# Binder variants against a Halobacteriales N-acetyltransferase

Target, an N-acetyltransferase from Halobacteriales: MDDVSVRPATTADVPGIQGVARRAWPATYDEFLAEAAIDAILDDWYAADEVEATITAERSVYLVAEDEGIAGYASAAPIDAGGDEREAQLYAIYVDPERWGEDHASEASVSTEDERGESSGGIGTALLDGIVDRLAERDVDRLRVEVLADNTVGVSFYESRGFERTTERERTVGDQALPEYVYYRDL

Starting minibinder: RKLFAEIVSERRVGDYWVFVVDVRLEDDPESERTIYVEIEAYDDAMPHYYQTALFQAVSAYLRILRAEQ

Computed backbone of the complex, before any changes:
Amino acid sequence: MDDVSVRPATTADVPGIQGVARRAWPATYDEFLAEAAIDAILDDWYAADEVEATITAERSVYLVAEDEGIAGYASAAPIDAGGDEREAQLYAIYVDPERWGEDHASEASVSTEDERGESSGGIGTALLDGIVDRLAERDVDRLRVEVLADNTVGVSFYESRGFERTTERERTVGDQALPEYVYYRDL
Amino acid sequence: RKLFAEIVSERRVGDYWVFVVDVRLEDDPESERTIYVEIEAYDDAMPHYYQTALFQAVSAYLRILRAEQ
Repeated sequence: MDDVSVRPATTADVPGIQGVARRAWPATYDEFLAEAAIDAILDDWYAADEVEATITAERSVYLVAEDEGIAGYASAAPIDAGGDEREAQLYAIYVDPERWGEDHASEASVSTEDERGESSGGIGTALLDGIVDRLAERDVDRLRVEVLADNTVGVSFYESRGFERTTERERTVGDQALPEYVYYRDL
Repeated sequence: RKLFAEIVSERRVGDYWVFVVDVRLEDDPESERTIYVEIEAYDDAMPHYYQTALFQAVSAYLRILRAEQ
């Protein structure tokens, strides 16, 4: 029995979203970024008014996953790609690392799917399915995401969830060429 | 060893946001690199572009460090 609920975000959710961002960001960078630098960056971009503006933007689909508080969030919006198909871009999908880490560590013999029974695989999947459903209601034909090839967790997540790789390219970042994939999922 | 990273500026250039990111080792100011990140801008109001810019800058910086080892 899965008690995770995915719904549109409201401005009342801003503290919960900020909490997930603060935990997800350090868990991603804590071996590399100094804690004070992380705090300063998060204070600049995840200020309440920045998050509220994103949530209230009419074109955005901004969802939260609720399970005794905000456990994750995701954001997408339709884009003008100039082709025959209507596209949207997936901008963010983040899950509270405390929910992620507990499922992996000392419980290798007990998978998240087994513990949660019939659920479709977890909070990230629930968020993505919710994004897809809302975009389909807006007559969006397909969902686009860009991911660096080195982000193997992201690559695995999208490929296992109906995304197909349409482009392999290099993204120039400074003087480095970072391999990047473009994925699409039909809605 | 930890890194400091700072987004120094951002501006819209055509269909892109261009971020300027300074990255260095916490304990070595001489290690500082200024890294330019360009991200396709599909709308005006998505704060998640900052996370993407920082992740890409740090990823690029780590590749530089690895190559210098």

Every structure and binding outcome here comes from prediction, and none has been measured.

1. What does K2->A do in the binder's N-terminal loop? Prediction: binding is greatly reduced, and the starting design remains the incumbent. K2 hydrogen-bonds to the backbone of target D30 and lies against target L33 and A34. Alanine cannot make that side-chain bond, which may be why the variant cannot be placed reliably on the target.

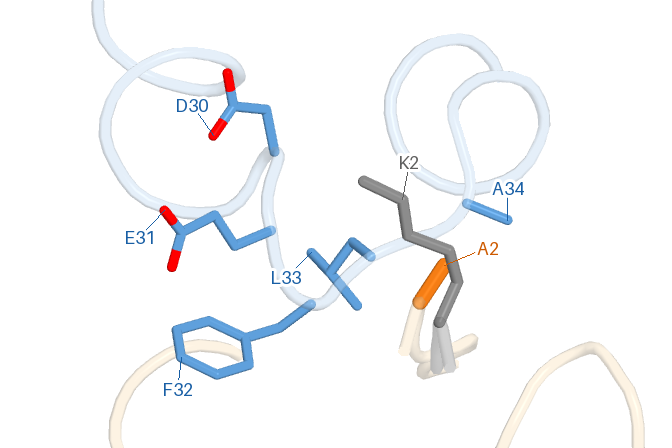
K2->A laid onto the earlier pose, with the old side chain gray, the new one orange, and target D30, E31, F32, L33 and A34 blue. In every panel, a dashed line is a polar contact in that particular model; the text follows the consensus of the predictions, so the two can differ.

2. How does Y50->R fare in the binder's helix? Prediction: it scores far above the start and becomes the incumbent. Arginine keeps the tyrosine's contact with target W45 and adds a salt bridge to target E50. It probably suits this spot because its long stem can rest on the ring while its positive tip reaches the acid.

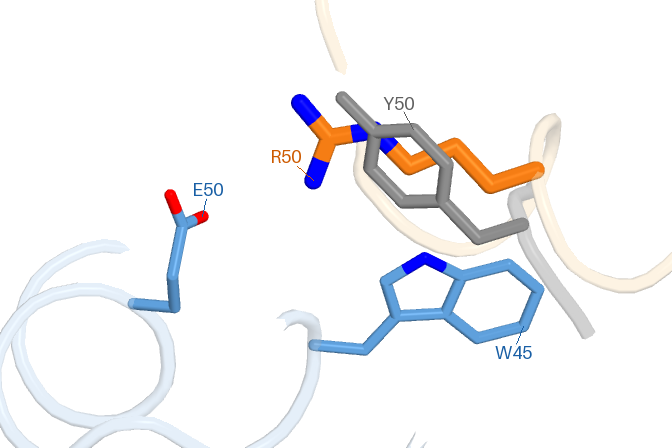
Y50->R beside target W45 and E50.

3. What follows from Q56->L, also in the helix? Prediction: the edit is harmful and is dropped. Both side chains touch target L148, R171 and V173, so the more hydrophobic one finds no new partner. Elsewhere some contacts form and others break, including the bond from binder K2 to target D30, leaving no clear single cause.

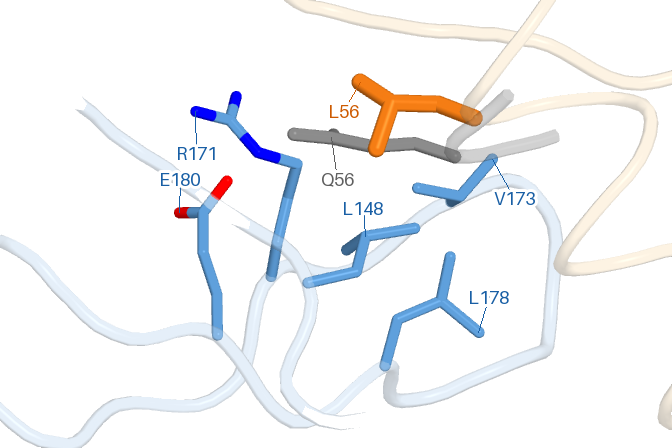
Q56->L among target L148, R171 and V173.

4. What happens with L3->K + I7->R + Y42->L, two edits in the first strand and one in the loop before the helix? Prediction: they strongly destabilize the complex, and none is kept. In the incumbent, L3 pairs its backbone with target F32 and A34, I7 touches target W45, and Y42 meets target I79 and A81. The variant has no dependable binding position. Placing charges near hydrophobic surface may be costly, but no edit can be singled out.

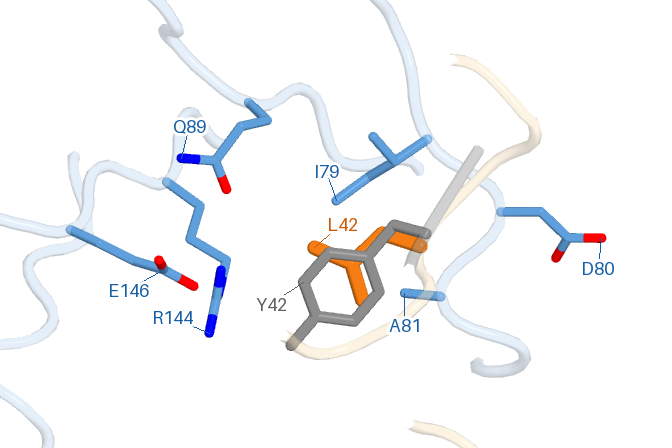
Y42->L near target I79, D80 and A81.

5. How does the first strand take A5->W? Prediction: the variant falls far below the incumbent. Alanine only grazes target A37, whereas tryptophan reaches target A37, I41 and W45. However, binder Q51 loses its hydrogen bond to target Y29, and binder F55 leaves target F32. The large ring may gain its contacts at the expense of the helix's fit.

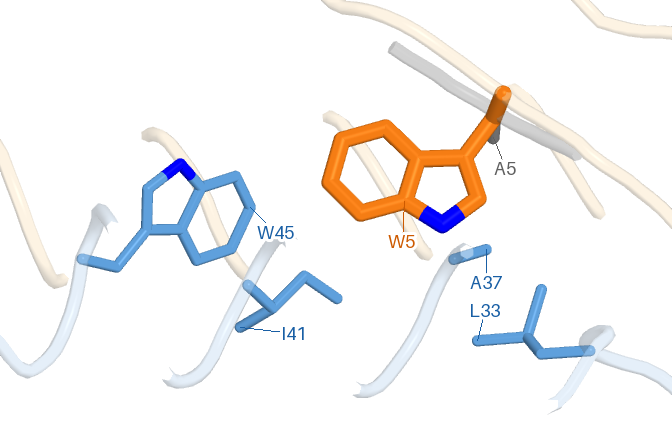
A5->W with target L33, A37, I41 and W45.

6. What is the effect of A57->M in the helix? Prediction: binding is sharply reduced, so alanine stays. Binder A57 just brushes target V173, while methionine presses against target L148, R171 and V173. The binder shifts, and its I35 loses contact with target V173, suggesting too little room for a long side chain.

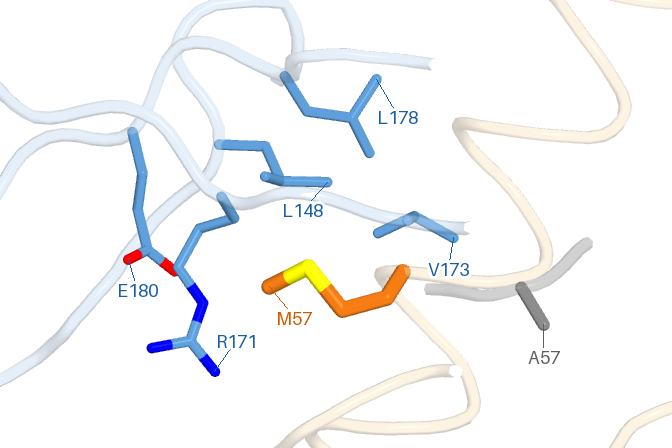
A57->M near target L148, R171 and V173, with the old binder laid onto the new pose.

7. What about V58->L, the next helix position? Prediction: binding is essentially unchanged, and valine is retained. Valine contacts target F32, whereas leucine contacts target Y29 and L33. This looks like an even trade within one hydrophobic patch.

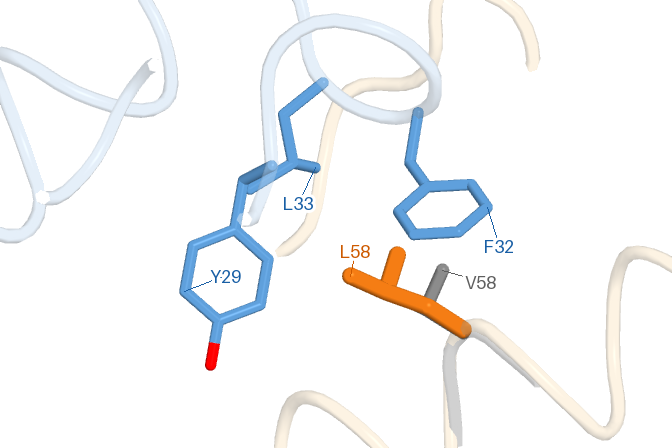
V58->L beside target Y29, F32 and L33.

8. How does A45->P + Q51->E + S59->Y compare, with one edit just before the helix and two within it? Prediction: binding is improved, making this the incumbent. Position 45 has no consistent target contact before or after. E51 keeps the glutamine's contacts with target W25 and Y94, loses the hydrogen bond to target Y29, and picks up target W45. Where serine hardly reaches the target, Y59 lies against its L148, D150 and N151. That added surface could explain the gain, but the edits are not tested separately.

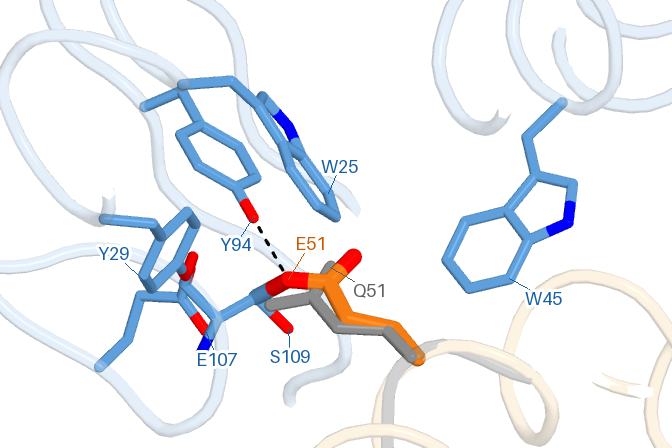
Q51->E among target W25, Y29, W45 and Y94.

9. What comes of E26->L + R66->T, in a loop and near the helix's end? Prediction: the pair destabilizes the complex and is set aside. Binder position 26 touches target A34 with either residue, and position 66 has no lasting partner in either design. The contacts do not explain the loss.

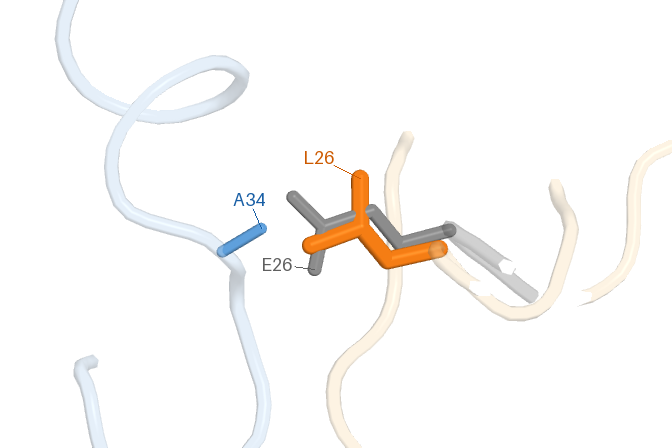
E26->L next to target A34.

10. What does the helix edit Q56->L do in the present incumbent? Prediction: binding is again reduced, and glutamine stays. Leucine keeps target L148 and V173 and adds target R171. The same result in two backgrounds suggests that a polar amide is better suited beside that charged arginine, although no hydrogen bond shows it.

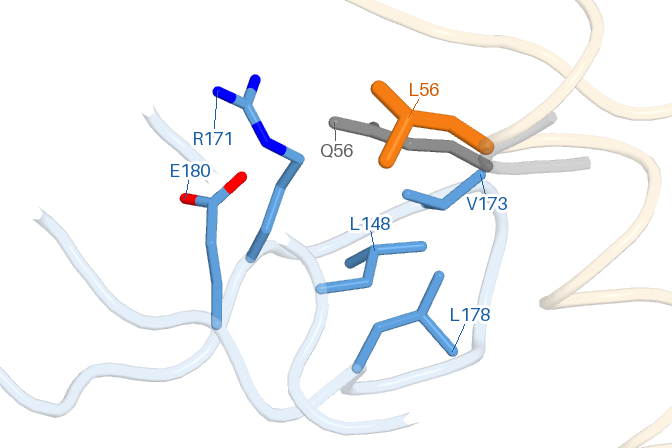
Q56->L with target L148, R171, V173, L178 and E180.

11. How does L62->M fare, late in the helix? Prediction: it stabilizes the complex and is carried forward. Leucine only skims target F32, while methionine settles against it, and binder V58 gains contact with target L33. The flexible, unbranched chain probably fits the aromatic ring more closely.

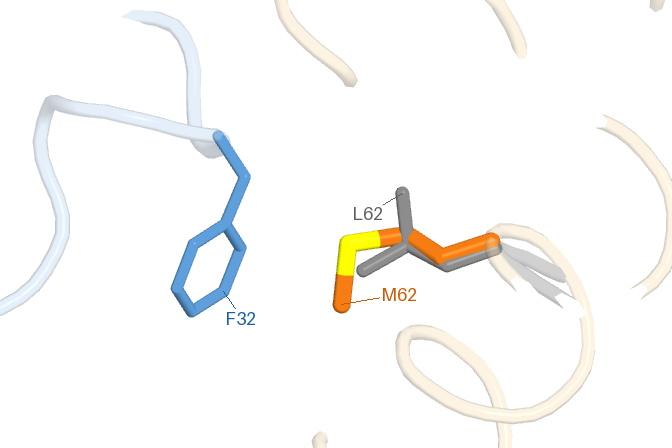
L62->M beside target F32.

12. What results from R50->E + A57->L, both in the helix? Prediction: the combination is very harmful, and the incumbent stands. Glutamate loses the arginine's contact with target W45 and may be repelled by target E50. Leucine meets target L148, where alanine lightly touches target V173. The binder moves, breaking the backbone bond between its L3 and target A34. Variants 2 and 6 suggest that either edit could contribute.

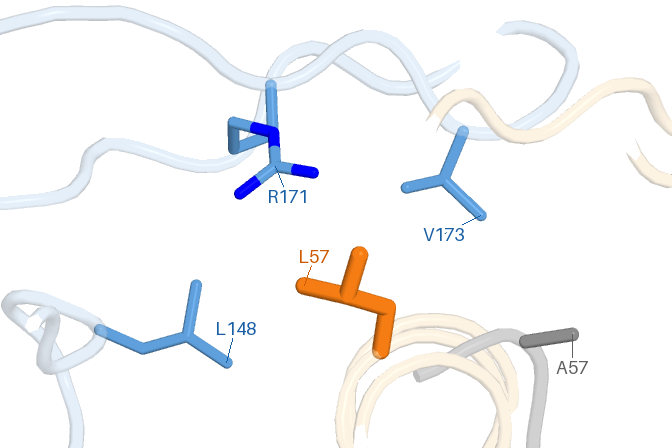
A57->L near target L148, R171 and V173, with the old binder laid onto the new pose.

13. Where does A5->P + P47->I rank, with edits in the first strand and at the helix's start? Prediction: it scores above the incumbent and replaces it. P5 rests on target L33 instead of grazing target A37. I47 reaches target W45 and Y46, where proline has no regular partner. Both edits add nonpolar contact, so either or both may be responsible.

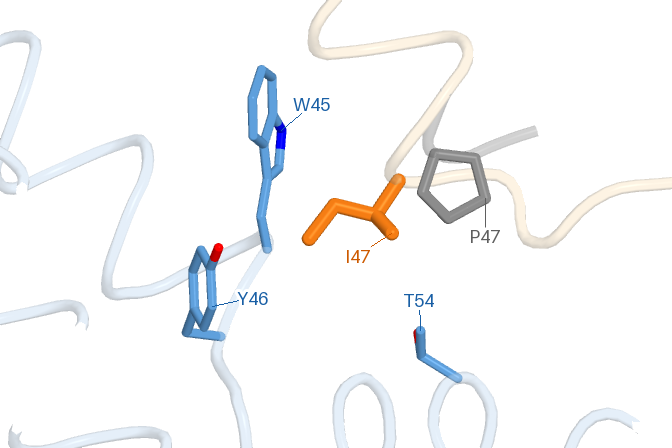
P47->I with target W45, Y46 and T54.

14. What does L3->F + P45->I + R63->V do across strand, loop and helix? Prediction: the set is harmless but brings no gain, and is not adopted. F3 keeps the backbone bonds to target F32 and A34 and adds packing against that F32. I45 keeps target A57 and exchanges target T54 for S60 and Y91. V63 touches target Q176, giving up the salt bridge to target D150 and contact with L178 and P179. Gains and losses may cancel, or each may be small.

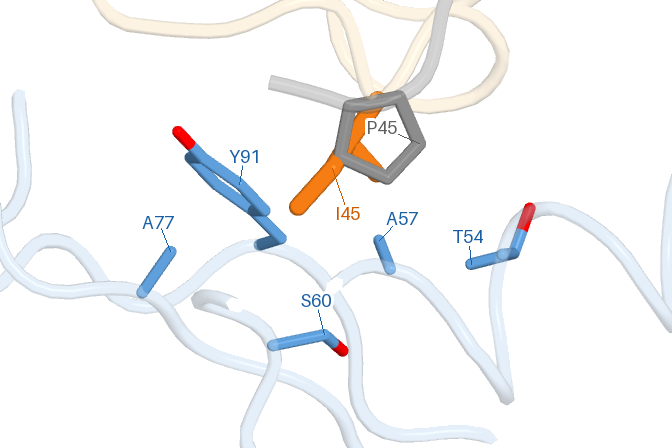
P45->I among target T54, A57, S60 and Y91.

15. How does the helix take E51->T + F55->K? Prediction: binding is reduced, and neither edit is kept. T51 touches target W25 but loses target W45 and the hydrogen bond to target Y94. F55 nestles among target W25, Y29, F32 and L33; lysine keeps only Y29, with a hydrogen bond, and reaches target E113. Removing a ring from this hydrophobic cluster is a plausible cost, though it cannot be separated from the change at 51.

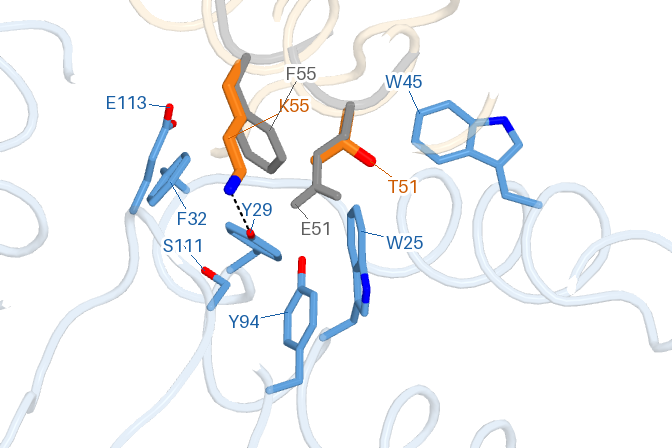
E51->T + F55->K with target W25, Y29, F32, W45, Y94 and E113.

16. What is the effect of F4->Y in the first strand? Prediction: it scores about level with the incumbent, which stays. Both rings lie on target A36 and A37, and the added hydroxyl appears to find no partner.

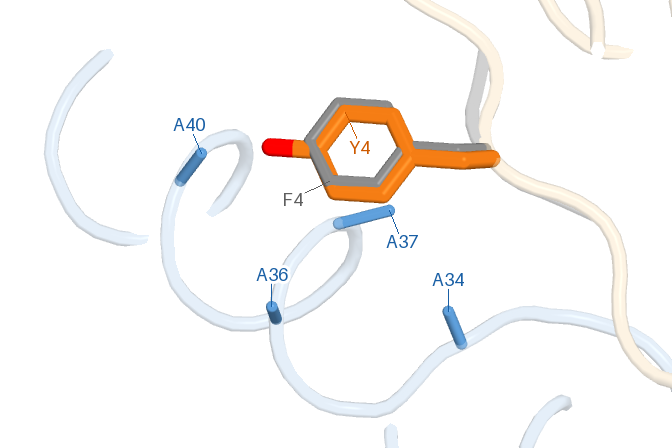
F4->Y beside target A36 and A37.

17. What happens with D43->M in the loop before the helix? Prediction: binding is about unchanged, and aspartate remains. D43 hydrogen-bonds through its backbone to target R59, while methionine makes no persistent contact. That bond seems to contribute little.

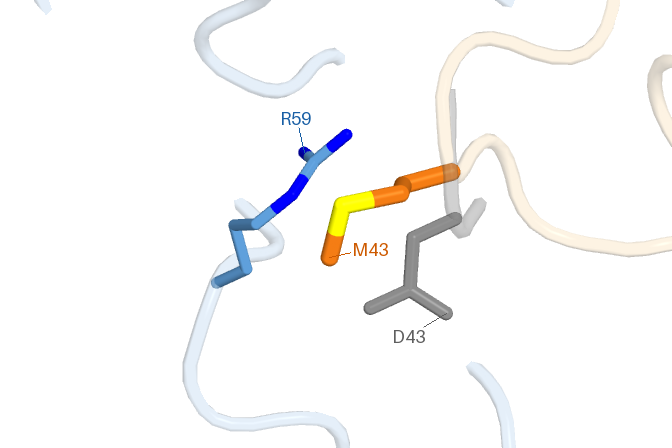
D43->M near target R59.

18. How does R63->Q compare, late in the helix? Prediction: the edit is neutral and is not taken up. Glutamine keeps target L178 and replaces the salt bridge to target D150 with hydrogen bonds to target Q176 and the backbone of target A177. Together with variant 14, this suggests that the salt bridge is dispensable.

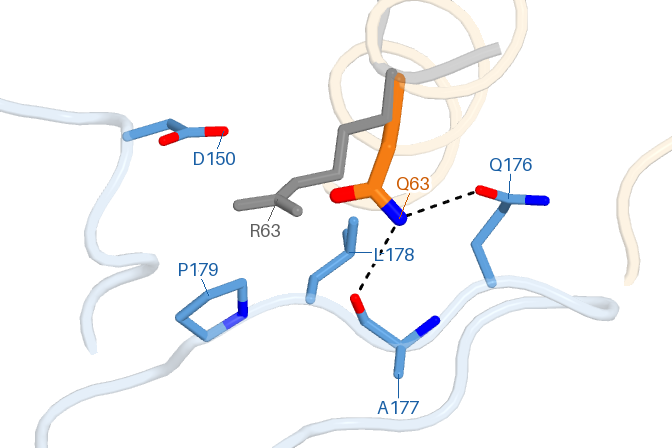
R63->Q among target D150, Q176, A177 and L178.

The best design overall is variant 13, which carries A5->P + A45->P + P47->I + Y50->R + Q51->E + S59->Y + L62->M. Its predicted binding is greatly improved over the start, and its interface is modelled with confidence.

Final sequence: RKLFPEIVSERRVGDYWVFVVDVRLEDDPESERTIYVEIEAYDDPMIHYRETALFQAVYAYMRILRAEQ

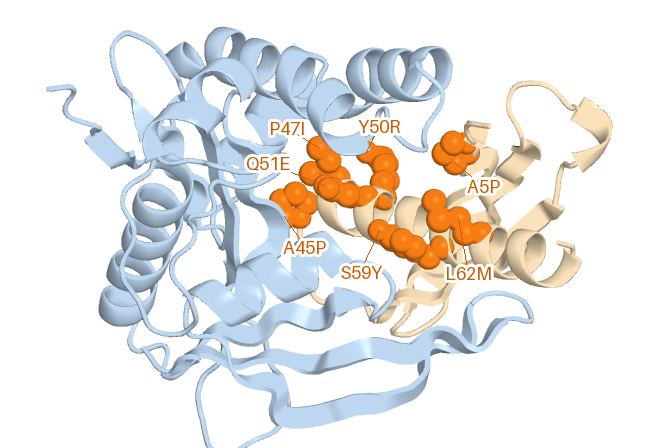
The whole final complex, with the target pale blue, the binder pale orange, and side chains that differ from the start as orange spheres.

The predictions favor a helix that covers the target's hydrophobic surface, with binder F55, V58 and M62 around target F32, and binder I47 and L54 against target W45. The best-supported single choices are arginine at 50, which spans target W45 and E50, methionine at 62, and glutamine over leucine at 56. Prolines at 5 and 45, isoleucine at 47, glutamate at 51 and tyrosine at 59 are favored only as parts of groups. At the binder's N-terminus, the predictions favor lysine at 2 for the backbone of target D30, next to backbone pairing from position 3.

Binder positions 4, 43, 58 and 63 tolerate the replacements tried. The predictions argue against tryptophan at 5 and long side chains at 57, even though these add contacts. On the weaker evidence of combined edits, they also disfavor an acid at 50 and positive charges in place of the hydrophobic residues at 3, 7 and 55.